How does a small protein grip a surface that is both oily and charged? The site on this target, a DUF433 domain-containing protein, mixes methionines, a tyrosine and aliphatic side chains with glutamates and arginines. A binder has to cover the nonpolar groups without stranding the charged ones away from water or a partner.

Target sequence: MTLSTTIYPYITANKTILGGVPIIEGTRISVRAIAGYYQMGMSVDEILAILSHLRPSQVLSALAYYFDHQQKIDQDLANASDAEFWKSQVLIYP

The starting design, a helical minibinder of 71 residues: SEEALLAELRRSLAQAIEESRGDPRVFKRKFIRIMRRYSDAAIAAGYSVDRGALVIMQYVNLFEARRRAAQ

Predicted structure:
Amino acid sequence: MTLSTTIYPYITANKTILGGVPIIEGTRISVRAIAGYYQMGMSVDEILAILSHLRPSQVLSALAYYFDHQQKIDQDLANASDAEFWKSQVLIYP
Amino acid sequence: SEEALLAELRRSLAQAIEESRGDPRVFKRKFIRIMRRYSDAAIAAGYSVDRGALVIMQYVNLFEARRRAAQ
Repeated sequence: MTLSTTIYPYITANKTILGGVPIIEGTRISVRAIAGYYQMGMSVDEILAILSHLRPSQVLSALAYYFDHQQKIDQDLANASDAEFWKSQVLIYP
Repeated sequence: SEEALLAELRRSLAQAIEESRGDPRVFKRKFIRIMRRYSDAAIAAGYSVDRGALVIMQYVNLFEARRRAAQ
């Protein structure tokens, strides 16, 4: 039995935004985008420098969500990266 | 358009790789500024920043691959 009660301030999902992936409430900024920056070795301050409208608490909440859902979000990020790569390769095939 | 923003992002990141001359601190300073500019434009236009995050990851990997090849 798994009962998951997730309490992450500022984190929500809206089916009309990126197909319902976890986002920072009131934005179109996904948890997986924050996770991607983190995986590249960026600090919270550096992430805020790129996403200047966010507060530290929003970034930290997104990272907390990511750490609790790492496998799923890592897979989502990998799938999205493959799709973006293939879009860049479309012009190769006549 | 979103494709136009992403094309400019790619061009800017490619230039940053060349200008950094293999120095990871210089590259990081440059890509933070480039990504800030991209993110502001994307948010103002109503786009998600997800695709830009993927693009920067591609270029970070390219930069690191070039550094390893040059050692």

Each step makes one or more substitutions in the incumbent, the best binder design so far. All structures and binding effects here are computed, and would take experiments to confirm.

What is the net effect on binding of Val60→Phe, at a position on binder helix 3 that rests against the target's Met40?

Prediction: A net gain, and this variant becomes the incumbent. Phe60 keeps the Met40 contact, and the binder's Phe31 now meets the target's Met40 and Met42. The larger ring probably helps close a nonpolar cluster around these flexible methionines.

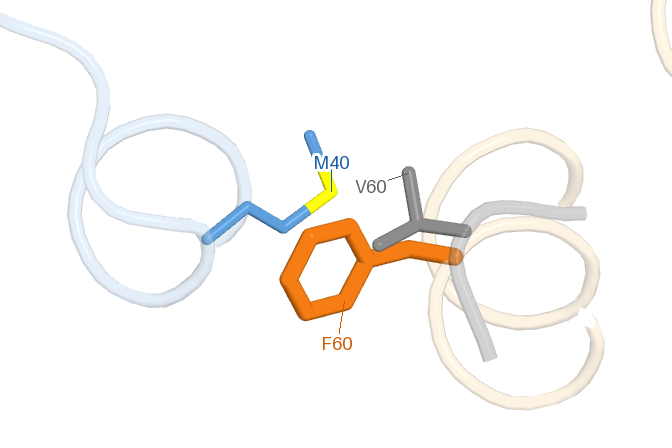
Val60→Phe beside the target's Met40, with the old side chain in gray, the new one in orange and target residues in blue. Here and below, any dashes link polar atoms that lie close in one sampled model; only those that persist from model to model count as bonds in the text.

How does Met35→Asp with Gln58→Ala compare with the incumbent? Met35, on helix 2, lies against the target's Tyr37 and Ile50, while Gln58, on helix 3, hydrogen-bonds to the target's backbone at Ser81.

Prediction: It falls short. Asp35 retains only Ile50, and Ala58 merely grazes the target's Phe85. A carboxylate beside nonpolar surface may be costly, as may the missing hydrogen bond, but the two effects cannot be separated.

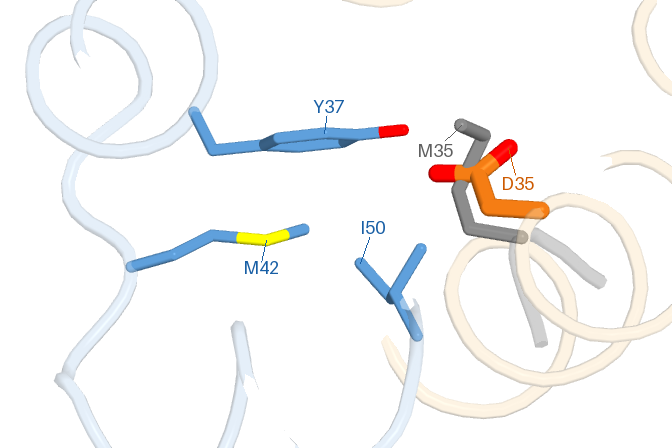
Met35→Asp with the target's Tyr37, Met42 and Ile50.

Is binding worse with Arg10→Leu, Met35→Ala and Phe60→His together? Arg10, on helix 1, brushes the target's Glu84 and Ser88, while the other two cover its Tyr37, Ile50 and Met40.

Prediction: No, it is comparable, and the incumbent stays. Leu10 reaches the target's Ser88 and Ile92, Ala35 keeps Ile50 but loses Tyr37, and His60 remains on Met40. Gains and losses may be cancelling.

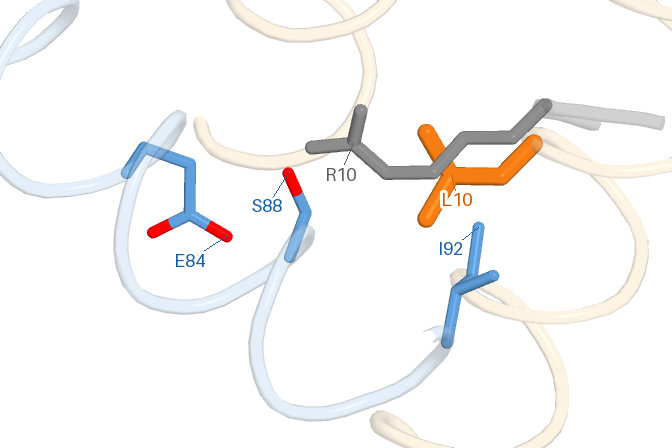
Arg10→Leu with the target's Glu84, Ser88 and Ile92.

Does pairing Arg51→His with Leu54→Ile on helix 3 affect binding? Arg51 forms a salt bridge with the target's Glu84, and Leu54 nestles against the target's Ala80, Ser81 and Glu84.

Prediction: It seems to, as binding weakens. His51 makes no lasting contact with the target, and Ile54 loses Ser81. Histidine, shorter and mostly uncharged, is probably a poor stand-in for arginine, though isoleucine's different branching could also contribute.

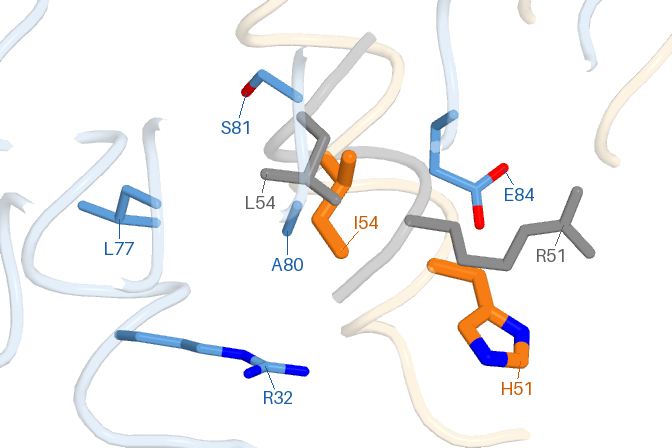
Arg51→His and Leu54→Ile near the target's Ala80, Ser81 and Glu84.

On helix 3, Ala53 sits against the target's Ala33 and Tyr37. Does Ala53→Gly help, hurt or make no difference?

Prediction: It hurts. Gly53 loses Ala33 and scarcely reaches Tyr37. Removing the methyl group likely leaves a gap against the target helix, and glycine's flexibility may add a cost.

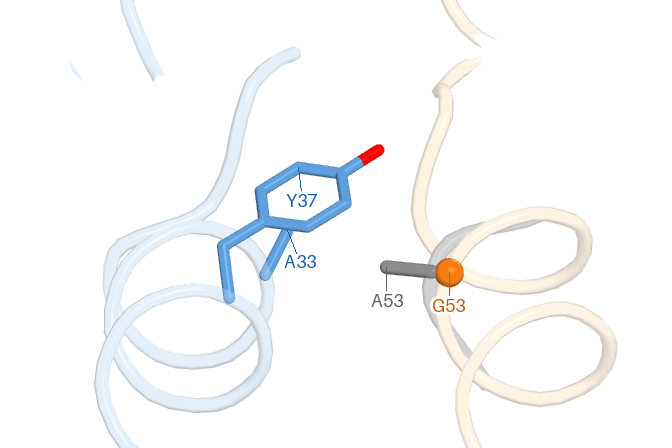
Ala53→Gly opposite the target's Ala33 and Tyr37.

What would you expect from Ala53→Met together with Ile56→Val? Ala53 faces the target's Ala33 and Tyr37, and Ile56, a turn along the helix, touches the target's Tyr37 and Met40.

Prediction: An improvement, and both substitutions join the incumbent. Met53 spreads across the target's Arg32, Ala33, Gly36, Tyr37 and Leu77, while Val56 keeps only Met40. Methionine plausibly fills the space over Gly36, which has no side chain, and the smaller valine may make room for it, so neither earns sole credit.

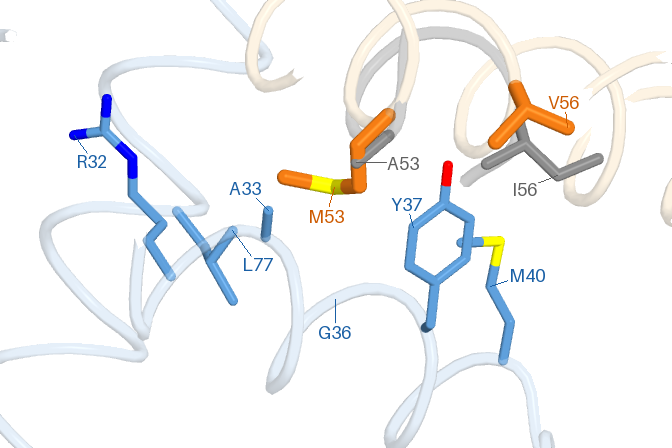
Ala53→Met and Ile56→Val with the target's Arg32, Ala33, Gly36, Tyr37, Met40 and Leu77.

Tyr47, in a binder loop, only skims the target's Arg28. What does Tyr47→Gln do to binding overall?

Prediction: No net effect, so tyrosine stays. Gln47 touches Arg28 just as lightly, suggesting that the aromatic ring adds little to this interface.

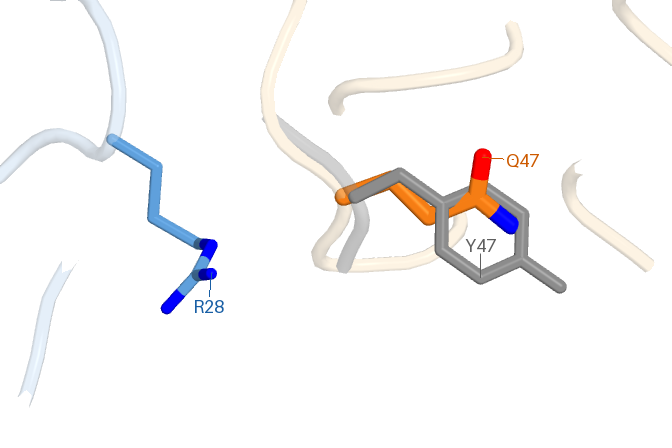
Tyr47→Gln near the target's Arg28.

How does a variant with Leu6→Ile, Lys28→Arg and Phe31→Tyr measure up? Leu6, on helix 1, grazes the target's Glu84. On helix 2, Lys28 forms a salt bridge with the target's Glu46 and a hydrogen bond to its Gly41 backbone, and both Lys28 and Phe31 touch the target's Met42.

Prediction: It closely matches the incumbent and is not adopted. Arg28 keeps both polar interactions but leaves Met42, while Tyr31 contacts the target's Met40 and Met42. These conservative swaps seem to preserve the chemistry that matters.

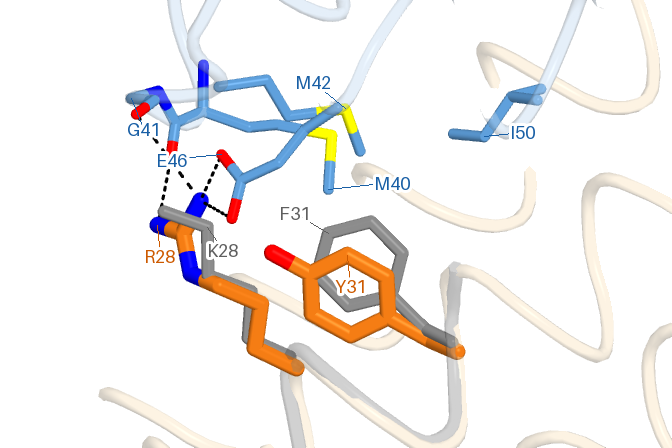
Lys28→Arg and Phe31→Tyr with the target's Met40, Gly41, Met42 and Glu46.

Is the binder worse off with Asp50→Thr and Phe60→Leu? Asp50, near the start of helix 3, hydrogen-bonds to the target's Ser30 and pairs with its Arg32, while Phe60 covers the target's Met40.

Prediction: Yes, far worse. The complex cannot be modelled with confidence, so there are no new contacts to interpret. Threonine removes a negative charge and leucine removes a ring, and either or both could be responsible.

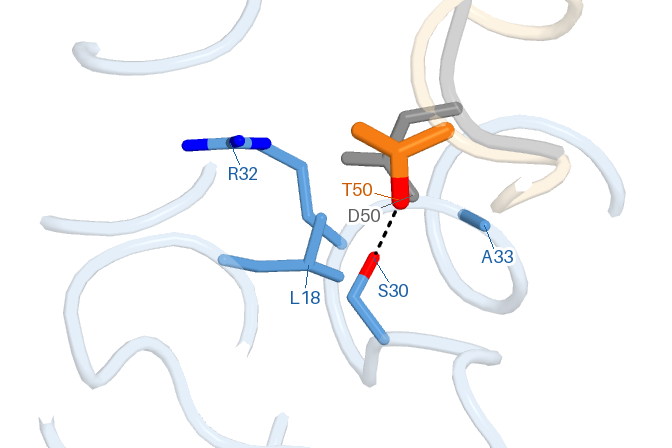
Asp50→Thr with the target's Leu18, Ser30, Arg32 and Ala33.

Do Lys28→Asp and Arg51→Glu alter binding? The original residues form salt bridges with the target's Glu46 and Glu84 respectively, although Arg51 also lies near the target's positive Lys87.

Prediction: They appear to, and binding weakens. Asp28 has no stable partner, and Glu51 puts a negative charge beside Glu84. Reversing the charges that face two acidic residues is the likely cause.

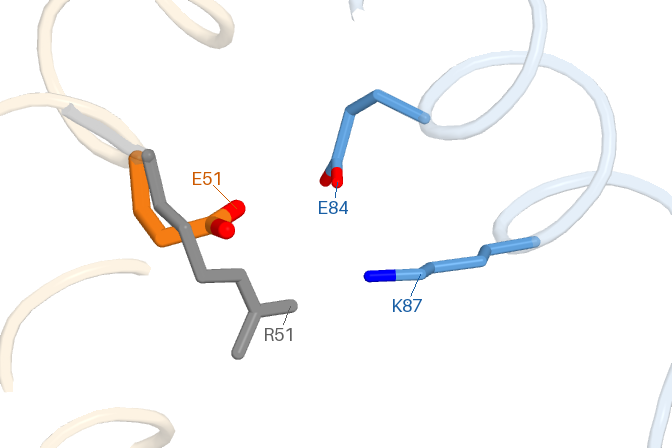
Arg51→Glu near the target's Glu84 and Lys87.

Met57, on binder helix 3, leans on the target's Met40. Is Met57→Gln helpful, harmful or neutral?

Prediction: Neutral, leaving the incumbent unchanged. Gln57 still meets Met40, though the binder's Met53 loses touch with the target's Leu77. A polar side chain of similar length apparently serves about as well.

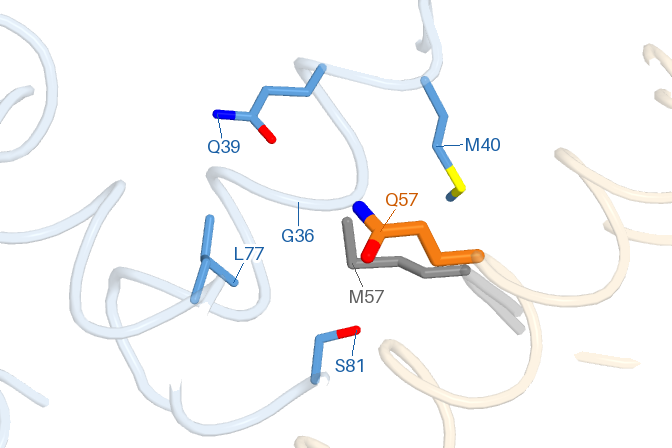
Met57→Gln with the target's Gly36, Gln39, Met40, Leu77 and Ser81.

What would you anticipate from Lys28→Tyr and Arg51→Tyr, which replace the salt-bridge partners of the target's Glu46 and Glu84 with aromatic rings?

Prediction: A steep decline. Tyr28 touches Glu46 and hydrogen-bonds to it, but Tyr51 hardly reaches Glu84. Both salt bridges are gone with no negative charge added, which suggests that the original pairings are valuable in themselves.

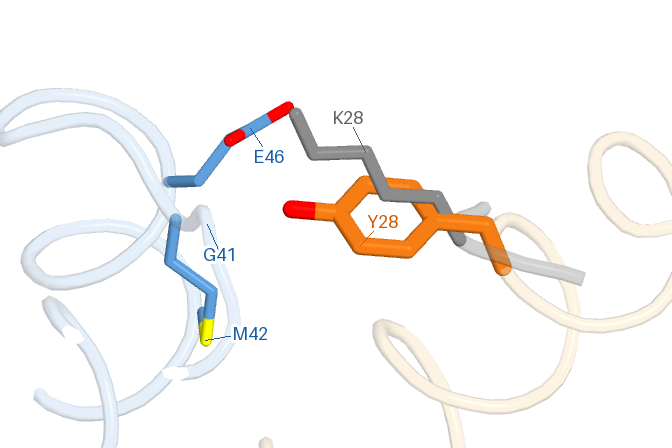
Lys28→Tyr with the target's Gly41, Met42 and Glu46.

What is the net result of Arg37→Asn, at a position on binder helix 2 with no persistent target contact?

Prediction: No real change in binding, and arginine is retained. Asn37 does not engage the target either, which probably explains the indifference.

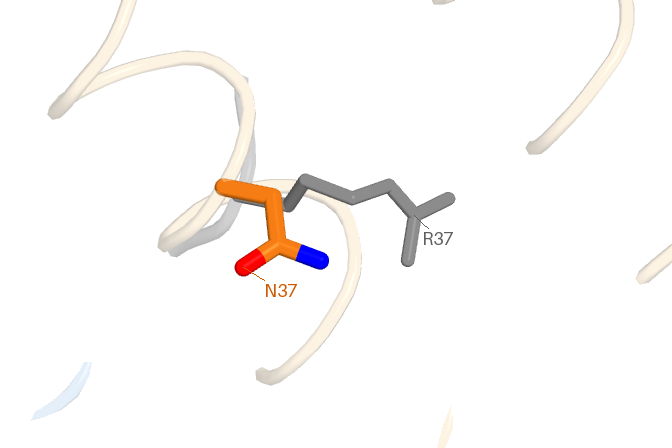
Arg37→Asn, with no target residue near enough to be drawn.

The binder's neighbouring Arg36 lies against the target's Ile50 and Ser52, hydrogen-bonding to that serine and to the target's Ala49 backbone. How does Arg36→His compare?

Prediction: It is about level with the incumbent, which stays. His36 gives up the backbone bond but keeps the Ile50 contact and the Ser52 hydrogen bond, and these seem to suffice.

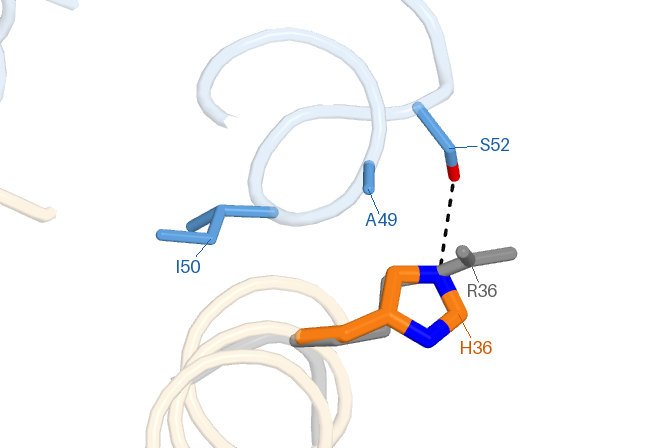
Arg36→His with the target's Ala49, Ile50 and Ser52.

Is binding any worse with Leu6→His, where the helix 1 leucine makes only glancing contact with the target's Glu84?

Prediction: Yes, worse. His6 has no consistent target contact, and several contacts elsewhere disappear, including that of the binder's Leu54 with the target's Ser81. Leucine's own faint contact does not explain this; histidine may disturb how the binder's helices fit together.

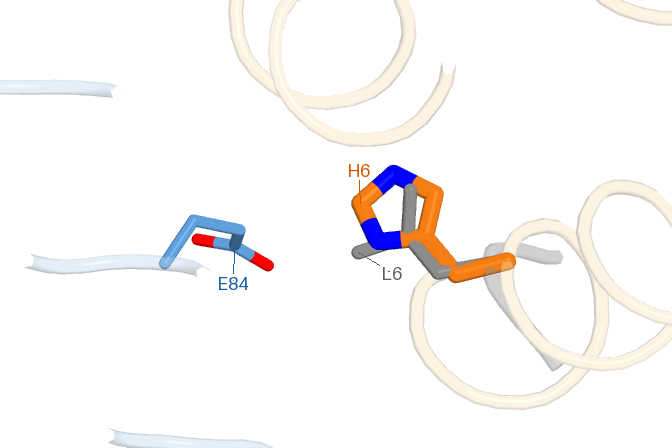
Leu6→His near the target's Glu84.

Does combining Tyr47→Gln, Val56→Gly and Met57→Gln affect binding? Tyr47 skims the target's Arg28, and both Val56 and Met57 rest on the target's Met40.

Prediction: It seems to, as binding improves, and all three are kept. Gln47 still brushes Arg28 and Gln57 stays on Met40, while Gly56 nearly lets go of it. The binder's Met53 gains the target's Met40 and loses its Leu77, and Phe60 gains the target's Met42. Each glutamine is neutral alone, which points to glycine, by itself or in concert with them, letting the larger side chains settle closer.

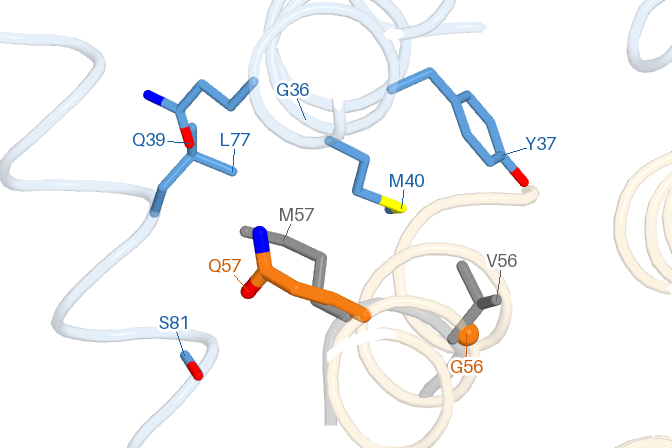
Val56→Gly and Met57→Gln with the target's Gly36, Tyr37, Gln39 and Met40.

This last variant is the best overall, with a confidently modelled interface and far better predicted binding than the starting design. It carries Tyr47→Gln, Ala53→Met, Ile56→Gly (by way of valine), Met57→Gln and Val60→Phe.

Final sequence: SEEALLAELRRSLAQAIEESRGDPRVFKRKFIRIMRRYSDAAIAAGQSVDRGMLVGQQYFNLFEARRRAAQ

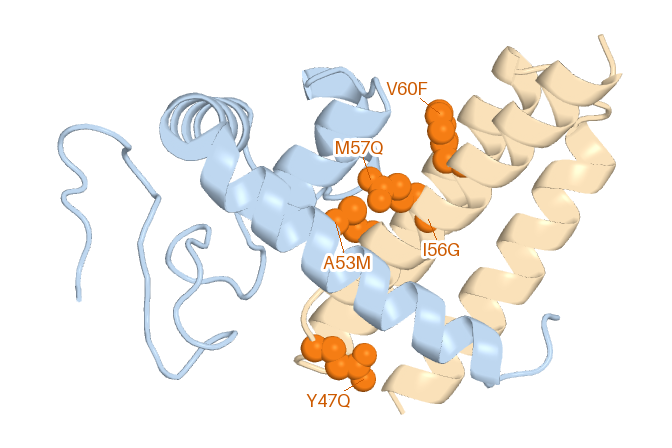
The final complex, with the target in pale blue, the binder in pale orange and side chains that differ from the start as orange spheres.

So what does this target want? The predictions favor a nonpolar centre built from binder helices 2 and 3. Phenylalanines at 31 and 60 cover the target's Met40 and Met42, and a long, flexible side chain at 53 lies across the target's Ala33, Gly36, Tyr37 and Met40. Bulk at 53 goes well with a small neighbour at 56, so these two are best chosen together. The binder's Ile32, Met35 and Leu54 extend the packed surface.

Around that centre, the predictions favor complementary charges: lysine or arginine at 28 for the target's Glu46, arginine at 51 for its Glu84, and aspartate at 50 for its Ser30 and Arg32. The evidence for these comes from combined substitutions, so their individual weights are uncertain. Binder positions 36, 37, 47 and 57 tolerate the polar replacements tried.

The changes to avoid, on these predictions, are stripping or reversing the positive charges at 28 and 51, shrinking 53 to glycine, and putting histidine in place of an aliphatic residue at 6. An acid at 35 is also suspect, as is giving up Asp50 and the ring at 60 together.